# Substitutions in a nanobody against a RelE/ParE family toxin

Target, a type II toxin-antitoxin system RelE/ParE family toxin from Rhodobacterales: MKLHLKPRARADLLAIRAWGEDTWGPQRSREFLEGLIEAIERLLEFPHLGRARPAFFPGLRSIRYRGYVIFYIPEADRIEVIAVLHERRNQAALDFASRVEES

Starting nanobody (VHH): QVQLVEYGGGSVQAGGYLRLSCVASGSTSFIESMGWYRQAPGKERELVASISNDGSTKYADSVKGRFTISRDNAKNTVYLQMNSLKPEDTAVYYCAATLIWLPGEKYWGQGTQVTVSS

Predicted structure:
């Protein structure tokens, strides 16, 4: 079982890092990201840990980490990470289909 | 944390070949790129070759056409095929990796000696 980050999910992580560096400084931002990454990696062991989110996209699931929501799709051989969004963001406005279609 | 271990160093005559391998372990799911650096005595560590997640490669001018970097994603392993070796290639070769969320920070292996005698 492998992780694959869709391009915009990768961009989401980099944006969270940059925001945390501006807000908390580099050390605390790194620590926050390490915890977030560990939460994502837990999906390799427990692919169906998250809540089903079919209203957003068929097969989409989510887990939470400290004010963020990690959206993913478990596949037979991998976990596809689709988005990592702050919980206050309007998630219904996000184009999950467009993100899923990215390579 | 990511750990990197190099294999395949050794001694060879000029014109010979070696294949280095680097096995990554730990939190490898977020590796952005892996590559090889080398350091000869009294010189600074220099990039030899790197390979990114998307498969794109980069080579130092001094090794183009002679060295080939490749990756086995299933094994988290990167290889350096070193052909037409020259005495100038003598150095300690280090594997390096970068993580997606830590741009500008590298993780290093312990290094493996490559010695090319004339």
């Amino acid at each position: 079982m492998k992780l694959h980050l869709k391009p915009r999910a990768r961009a989401d992580l980099l944006a969270i890092r940059a925001w945390g560096e501006d807000t908390w400084g580099p050390q605390r931002s790194r620590e926050f990201l390490e915890g977030l990454i560990e939460a994502i990696e837990r999906l390799l062991e427990f692919p169906h840990l998250g809540r089903a989110r079919p209203a957003f996209f068929p097969g989409l699931r989510s887990i939470r980490y400290r004010g963020y929501v990690i959206f993913y799709i478990p596949e037979a051989d991998r976990i596809e990470v689709i988005a990592v969004l702050h919980e206050r963001r309007n998630q219904a406005a996000l184009d999950f289909a467009s993100r899923v279609e990215e390579s | 944390q990511v750990q990197l271990v190099e294999y395949g160093g050794g001694s060879v005559q000029a014109g010979g070949y070696l294949r280095l391998s680097c096995v990554a372990s730990g939190s490898t799911s977020f590796i952005e790129s892996m590559g090889w650096y080398r350091q000869a005595p009294g010189k600074e560590r220099e990039l030899v070759a790197s390979i990114s997640n998307d498969g794109s490669t980069k080579y130092a001018d001094s090794v183009k056409g002679r060295f080939t970097i490749s990756r086995d994603n299933a094994k988290n392993t990167v290889y350096l095929q070193m052909n037409s070796l020259k005495p100038e290639d003598t150095a300690v070769y280090y594997c390096a990796a970068t993580l997606i969320w830590l741009p500008g920070e590298k993780y290093w292996g312990q290094g493996t000696q490559v010695t090319v005698s004339s």

The site on the target comprised strand residues Lys2, Leu3 and Leu5, and helical residues Arg10, Leu13, Leu14, Arg17, Glu21, Arg30, Leu33, Glu34, Ile37, Glu38, Ile40 and Glu41. Numbering runs sequentially along each chain, without an antibody scheme.

Nothing was measured at the bench; all structures and outcomes were computed. Each mutant was built on and compared with the parent sequence, the best design up to that point.

## 1. Phenylalanine 30 to tryptophan

The binder's Phe30, in CDR1, rested against target Leu3, Leu5, Ile37, Ile40 and Glu41. Tryptophan left predicted binding about the same, and the parent sequence was retained. The indole kept those contacts and hydrogen-bonded to Glu41, suggesting that this greasy patch had room for a larger aromatic ring.

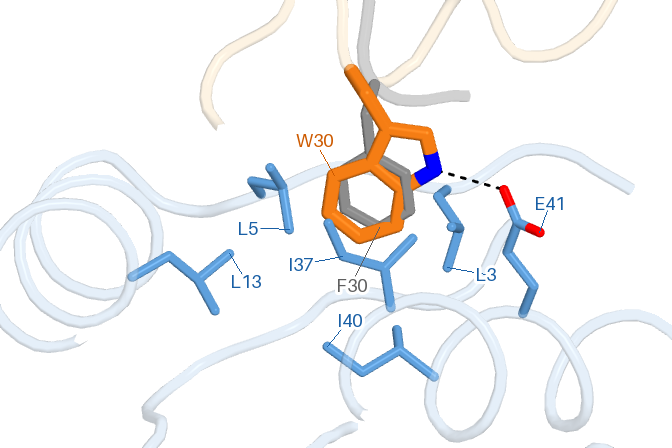
Phenylalanine 30 to tryptophan, with the old side chain gray, the new one orange, and target Leu3, Leu5, Ile37, Ile40 and Glu41 blue. The close-ups each come from a single predicted structure, whose polar contacts are dashed; the discussion ignores those that don't recur across predictions.

## 2. Phenylalanine 30 to tyrosine, tyrosine 107 to aspartate

Phe30 covered the target's hydrophobic patch, whereas Tyr107 in CDR3 had no consistent target contact. Together the substitutions weakened predicted binding and were dropped. The mutant had no reliable bound structure, and either change could have been responsible.

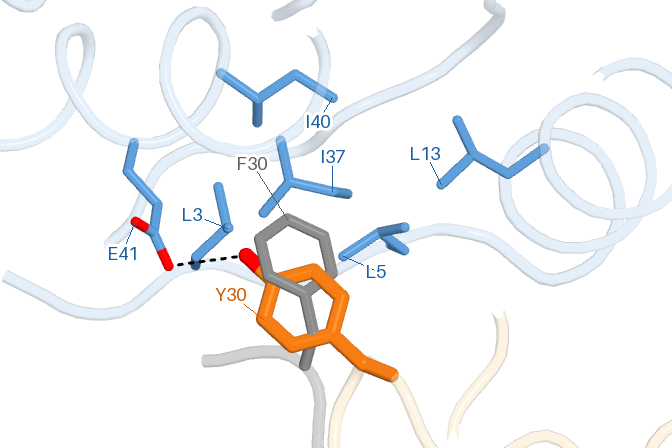
Phenylalanine 30 to tyrosine, with target Leu3, Leu5, Ile37 and Ile40.

## 3. Phenylalanine 30 to valine

The binder's phenyl ring spanned target strand residues Leu3 and Leu5 and helical Ile37 and Ile40. With valine, predicted affinity was flagged as down, so Phe30 stayed. No dependable pose emerged. Valine is hydrophobic but was probably too short to bridge strand and helix.

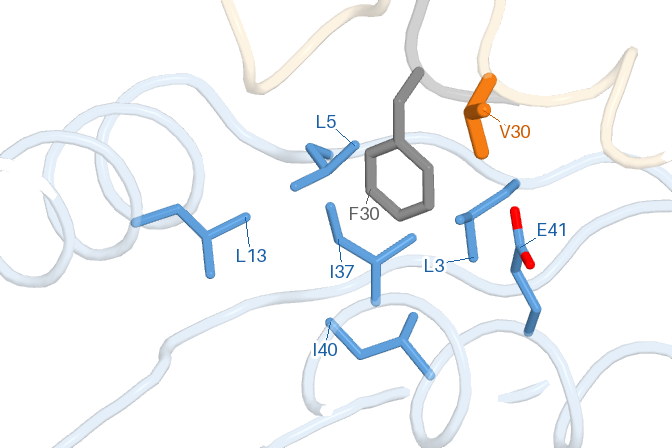
Phenylalanine 30 to valine, with target Leu3, Leu5, Ile37 and Ile40.

## 4. Serine 29 to alanine

Ser29 in CDR1 lay against target Leu3. The alanine mutant's modelled grip tightened greatly, and it became the parent sequence. Ala29 still touched Leu3, while target Arg10 gained hydrogen bonds to the binder's Asn53 and the backbones of Ala29 and Ile31. Binder Glu32, originally paired with Arg10, formed a salt bridge with target Arg17. Removing a hydroxyl beside a leucine may have let the loop settle into a better position.

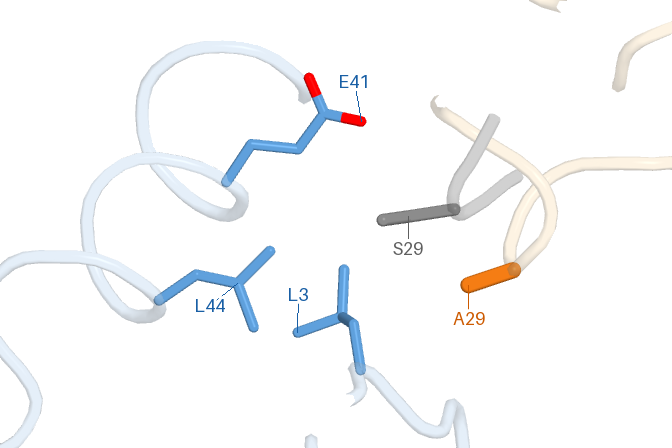
Serine 29 to alanine, with target Leu3, Glu41 and Leu44.

## 5. Phenylalanine 30 to tyrosine

In the new parent sequence, Phe30 touched target Leu13 as well as its earlier partners. After the change to tyrosine, predicted affinity was much lower, and the mutant was discarded. Tyr30 kept Leu3, Leu5, Ile37 and Glu41 but lost Leu13 and Ile40. Since the larger tryptophan had been tolerated, the likely problem was a polar hydroxyl at the ring's tip, among aliphatic side chains.

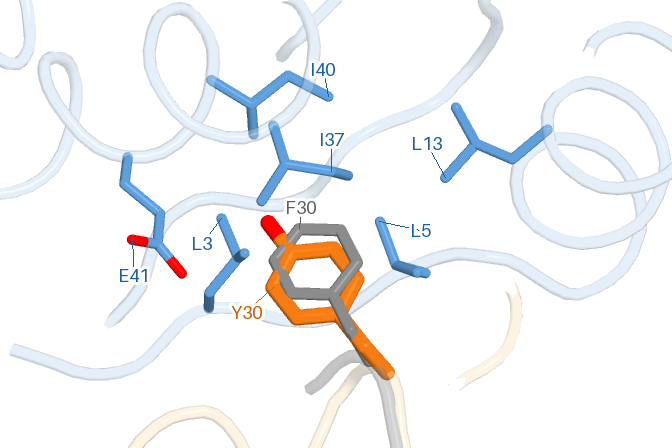
Phenylalanine 30 to tyrosine, with target Leu5, Leu13, Ile37 and Ile40.

## 6. Alanine 29 to isoleucine, isoleucine 31 to alanine

Both CDR1 residues hydrogen-bonded to target Arg10 through their backbones, and Ala29 also touched Leu3. The pair hurt predicted binding badly and was not kept. The complex could not be modelled with confidence. Either side chain might have altered the loop shape that presented those backbone groups.

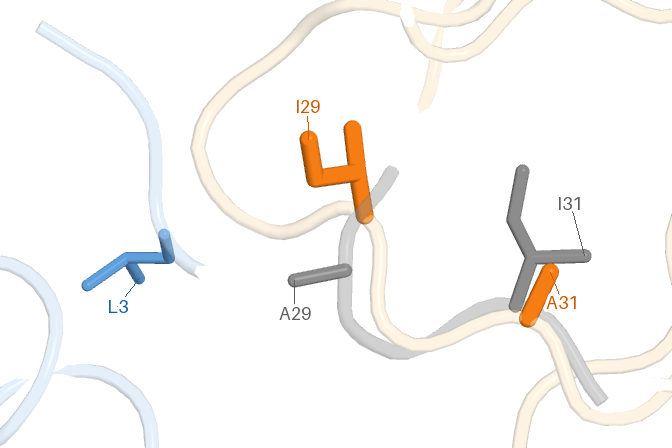
Alanine 29 to isoleucine and isoleucine 31 to alanine, with target Leu3.

## 7. Alanine 29 to isoleucine

Here only Ala29, the binder's link to target Leu3 and Arg10, was changed. Isoleucine sharply weakened predicted binding, so alanine remained. Again there was no trustworthy pose, showing that this substitution sufficed without any change at position 31. Branching next to the backbone may have distorted the loop.

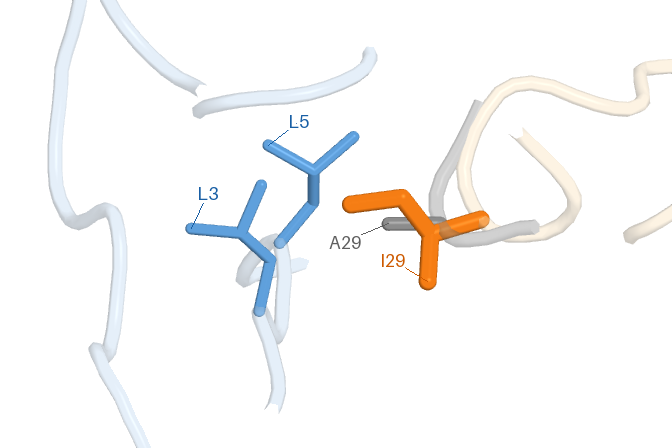
Alanine 29 to isoleucine, with target Leu3 and Leu5.

## 8. Isoleucine 100 to lysine

Ile100 in CDR3 made a backbone hydrogen bond to target Arg17. Predicted affinity for the lysine mutant was marked far down, and the parent sequence stood. No convincing complex was obtained. A positive charge was probably unwelcome near target Arg10 and Arg17, and a poor match for the leucines between them.

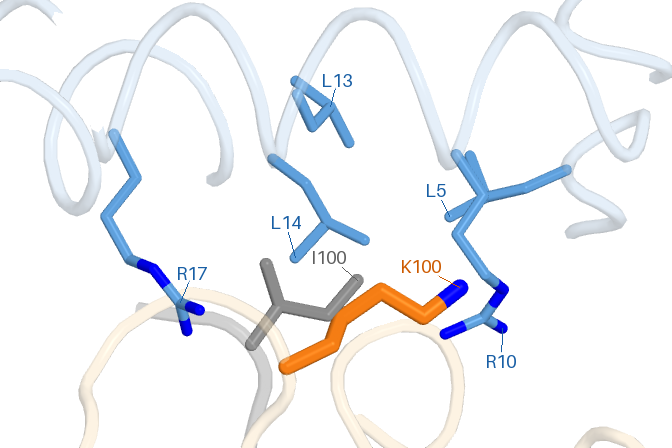
Isoleucine 100 to lysine, laid onto the earlier design's pose, with target Arg10, Leu13, Leu14 and Arg17.

## 9. Tryptophan 101 to serine

Trp101 in CDR3 leaned on target Leu33, Glu34 and Ile37. With serine, the computed grip tightened, and this mutant became the parent sequence. Ser101 touched only Leu33, so its own contacts did not explain the gain. Removing the bulky ring may have let neighboring residues sit closer, since binder Ile100 now lay against target Arg10, Leu13 and Leu14.

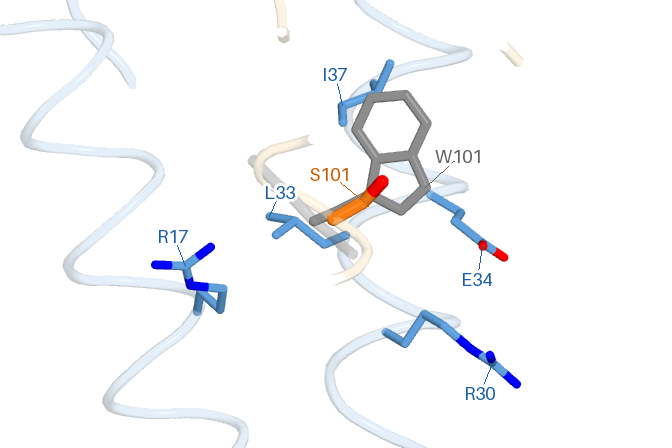
Tryptophan 101 to serine, with target Leu33, Glu34 and Ile37.

## 10. Alanine 29 to arginine, isoleucine 100 to threonine

Binder Ala29 engaged target Leu3 and Arg10, while Ile100 contacted Arg10, Leu13, Leu14 and Arg17. After both substitutions, expected affinity was far lower, and neither was carried forward. The pose was too uncertain to interpret. Arginine added positive charge near Arg10 and threonine removed hydrophobic surface, but their effects could not be separated.

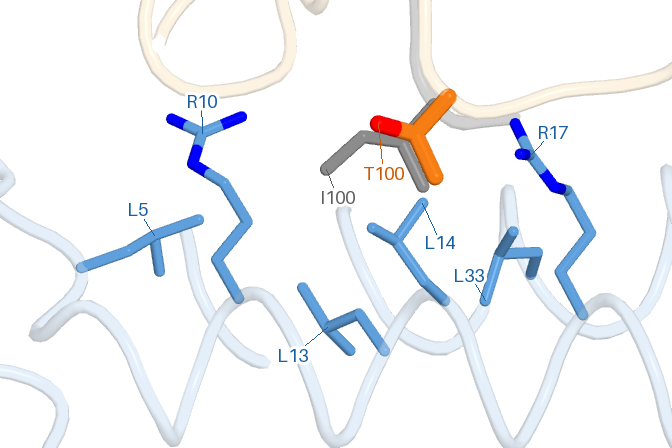
Isoleucine 100 to threonine, laid onto the earlier design's pose, with target Arg10, Leu13, Leu14 and Arg17.

## 11. Lysine 58 to asparagine

Lys58 in CDR2 made no lasting contact with the target. Asparagine barely changed predicted binding, and the parent sequence was kept. Asn58 also stayed out of the interface, which probably explained the indifference. Binder Ile100 lost its contact with target Leu13 at no evident cost.

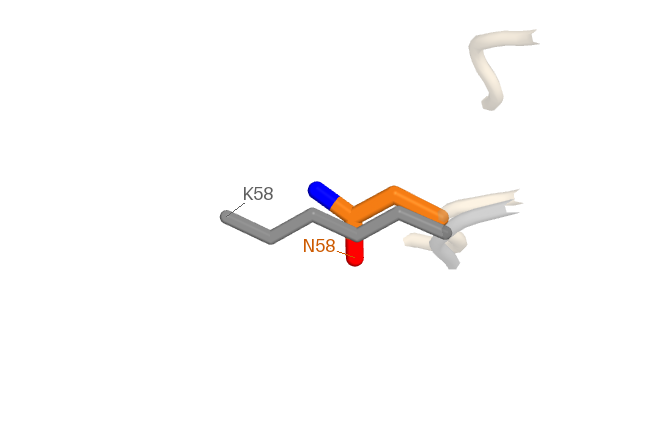
Lysine 58 to asparagine, with no target residue close enough to draw.

## 12. Isoleucine 100 to leucine, proline 103 to leucine

In CDR3, Ile100 lay against target Arg10, Leu13 and Leu14, and Pro103 against Arg17. The two leucines weakened predicted binding and were set aside. Leu100 kept Leu13, Leu14 and the backbone bond to Arg17 but lost Arg10. Leu103 kept Arg17 and reached target Glu21 and Pro26. The wider reach apparently failed to offset the lost Arg10 contact or the loss of proline's rigidity.

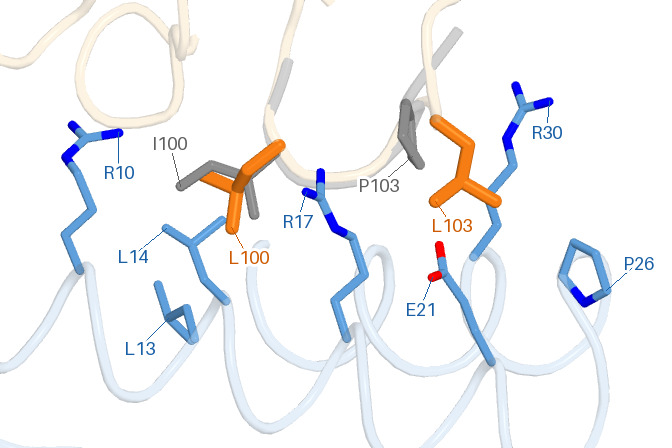
Isoleucine 100 and proline 103 to leucine, with target Arg10, Leu14, Arg17, Glu21 and Pro26.

## 13. Phenylalanine 30 to tyrosine, isoleucine 100 to arginine

Binder Phe30 and Ile100 both sat on hydrophobic target surface, sharing Leu13. Predicted affinity was flagged as sharply down, and the mutant was rejected. It gave no credible pose. Tyr30 had already been costly alone, and Arg100 plausibly faced the same repulsion as lysine there.

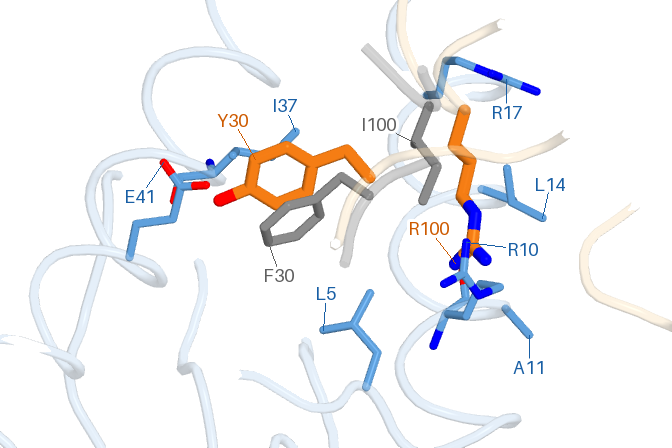
Phenylalanine 30 to tyrosine and isoleucine 100 to arginine, laid onto the earlier design's pose, with target Arg10, Arg17 and Ile37.

## 14. Leucine 102 to arginine, glycine 104 to aspartate

In CDR3, Leu102 rested on target Arg30, and Gly104 had no stable partner. The mutant's modelled grip tightened, making it the parent sequence. Arg102 still lay along Arg30, despite their like charges, and formed a salt bridge with target Glu34. Asp104 made no persistent contact. The bridge was a plausible source of the gain, but aspartate could have helped through loop shape or charge balance, and neither substitution was tested alone.

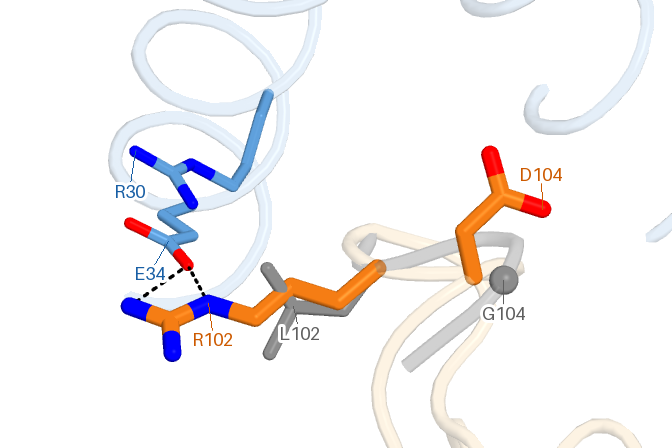
Leucine 102 to arginine and glycine 104 to aspartate, with target Arg30 and Glu34.

## 15. Alanine 29 to tyrosine

Binder Ala29 still touched target Leu3 and hydrogen-bonded to Arg10 through its backbone. After the change to tyrosine, predicted affinity was lower, so alanine was retained. Tyr29 kept both interactions and reached target Lys2, but binder Phe30 lost Leu3. The ring seemed to fit at its neighbor's expense.

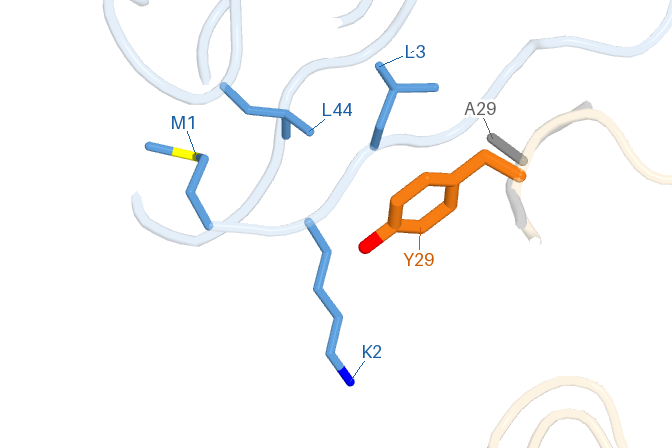
Alanine 29 to tyrosine, with target Met1, Lys2, Leu3 and Leu44.

## 16. Serine 27 to tyrosine, phenylalanine 30 to isoleucine

In CDR1, Ser27 hydrogen-bonded to target Glu41, and Phe30 filled the adjoining hydrophobic patch. These substitutions hurt predicted binding severely and were dropped. Tyr27 touched Glu41 without the hydrogen bond, and Ile30 reached only Ile37. The lost coverage fitted the valine result, although either substitution could have contributed.

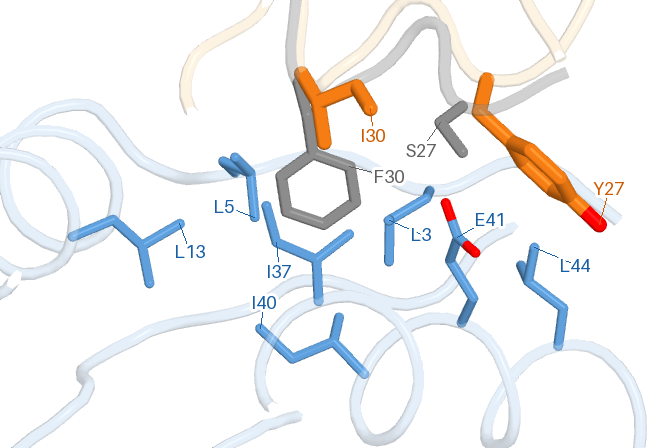
Serine 27 to tyrosine and phenylalanine 30 to isoleucine, with target Leu3, Ile37, Ile40 and Glu41.

## The best design and what the predictions favor

The best design was mutant 14, carrying serine 29 to alanine, tryptophan 101 to serine, leucine 102 to arginine and glycine 104 to aspartate. It was predicted to bind far better than the starting nanobody, with a confidently modelled interface.

Final sequence: QVQLVEYGGGSVQAGGYLRLSCVASGSTAFIESMGWYRQAPGKERELVASISNDGSTKYADSVKGRFTISRDNAKNTVYLQMNSLKPEDTAVYYCAATLISRPDEKYWGQGTQVTVSS

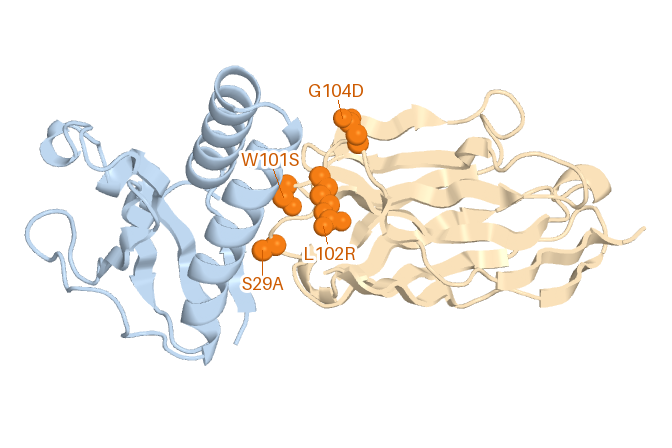
The final complex, with the target pale blue, the binder pale orange, and side chains that differ from the start as orange spheres.

The predictions favored a large aromatic at binder position 30, phenylalanine or, on the starting design, tryptophan, to cover the patch around target Leu3, Leu5, Ile37 and Ile40. Beside it they favored a small alanine at 29, with the CDR1 backbone and Asn53 hydrogen-bonding to target Arg10. In CDR3 they favored isoleucine at 100 against target Leu13 and Leu14, a small serine at 101, and Arg102 together with Asp104.

Polar pairings completed the modelled interface: binder Ser27 with target Glu41, Glu32 with Arg17, Arg102 with Glu34, and Glu105 with Arg30. The predictions argued against tyrosine or branched aliphatic residues at 30, bulky side chains at 29, and positive charge at 100, between the target's arginines.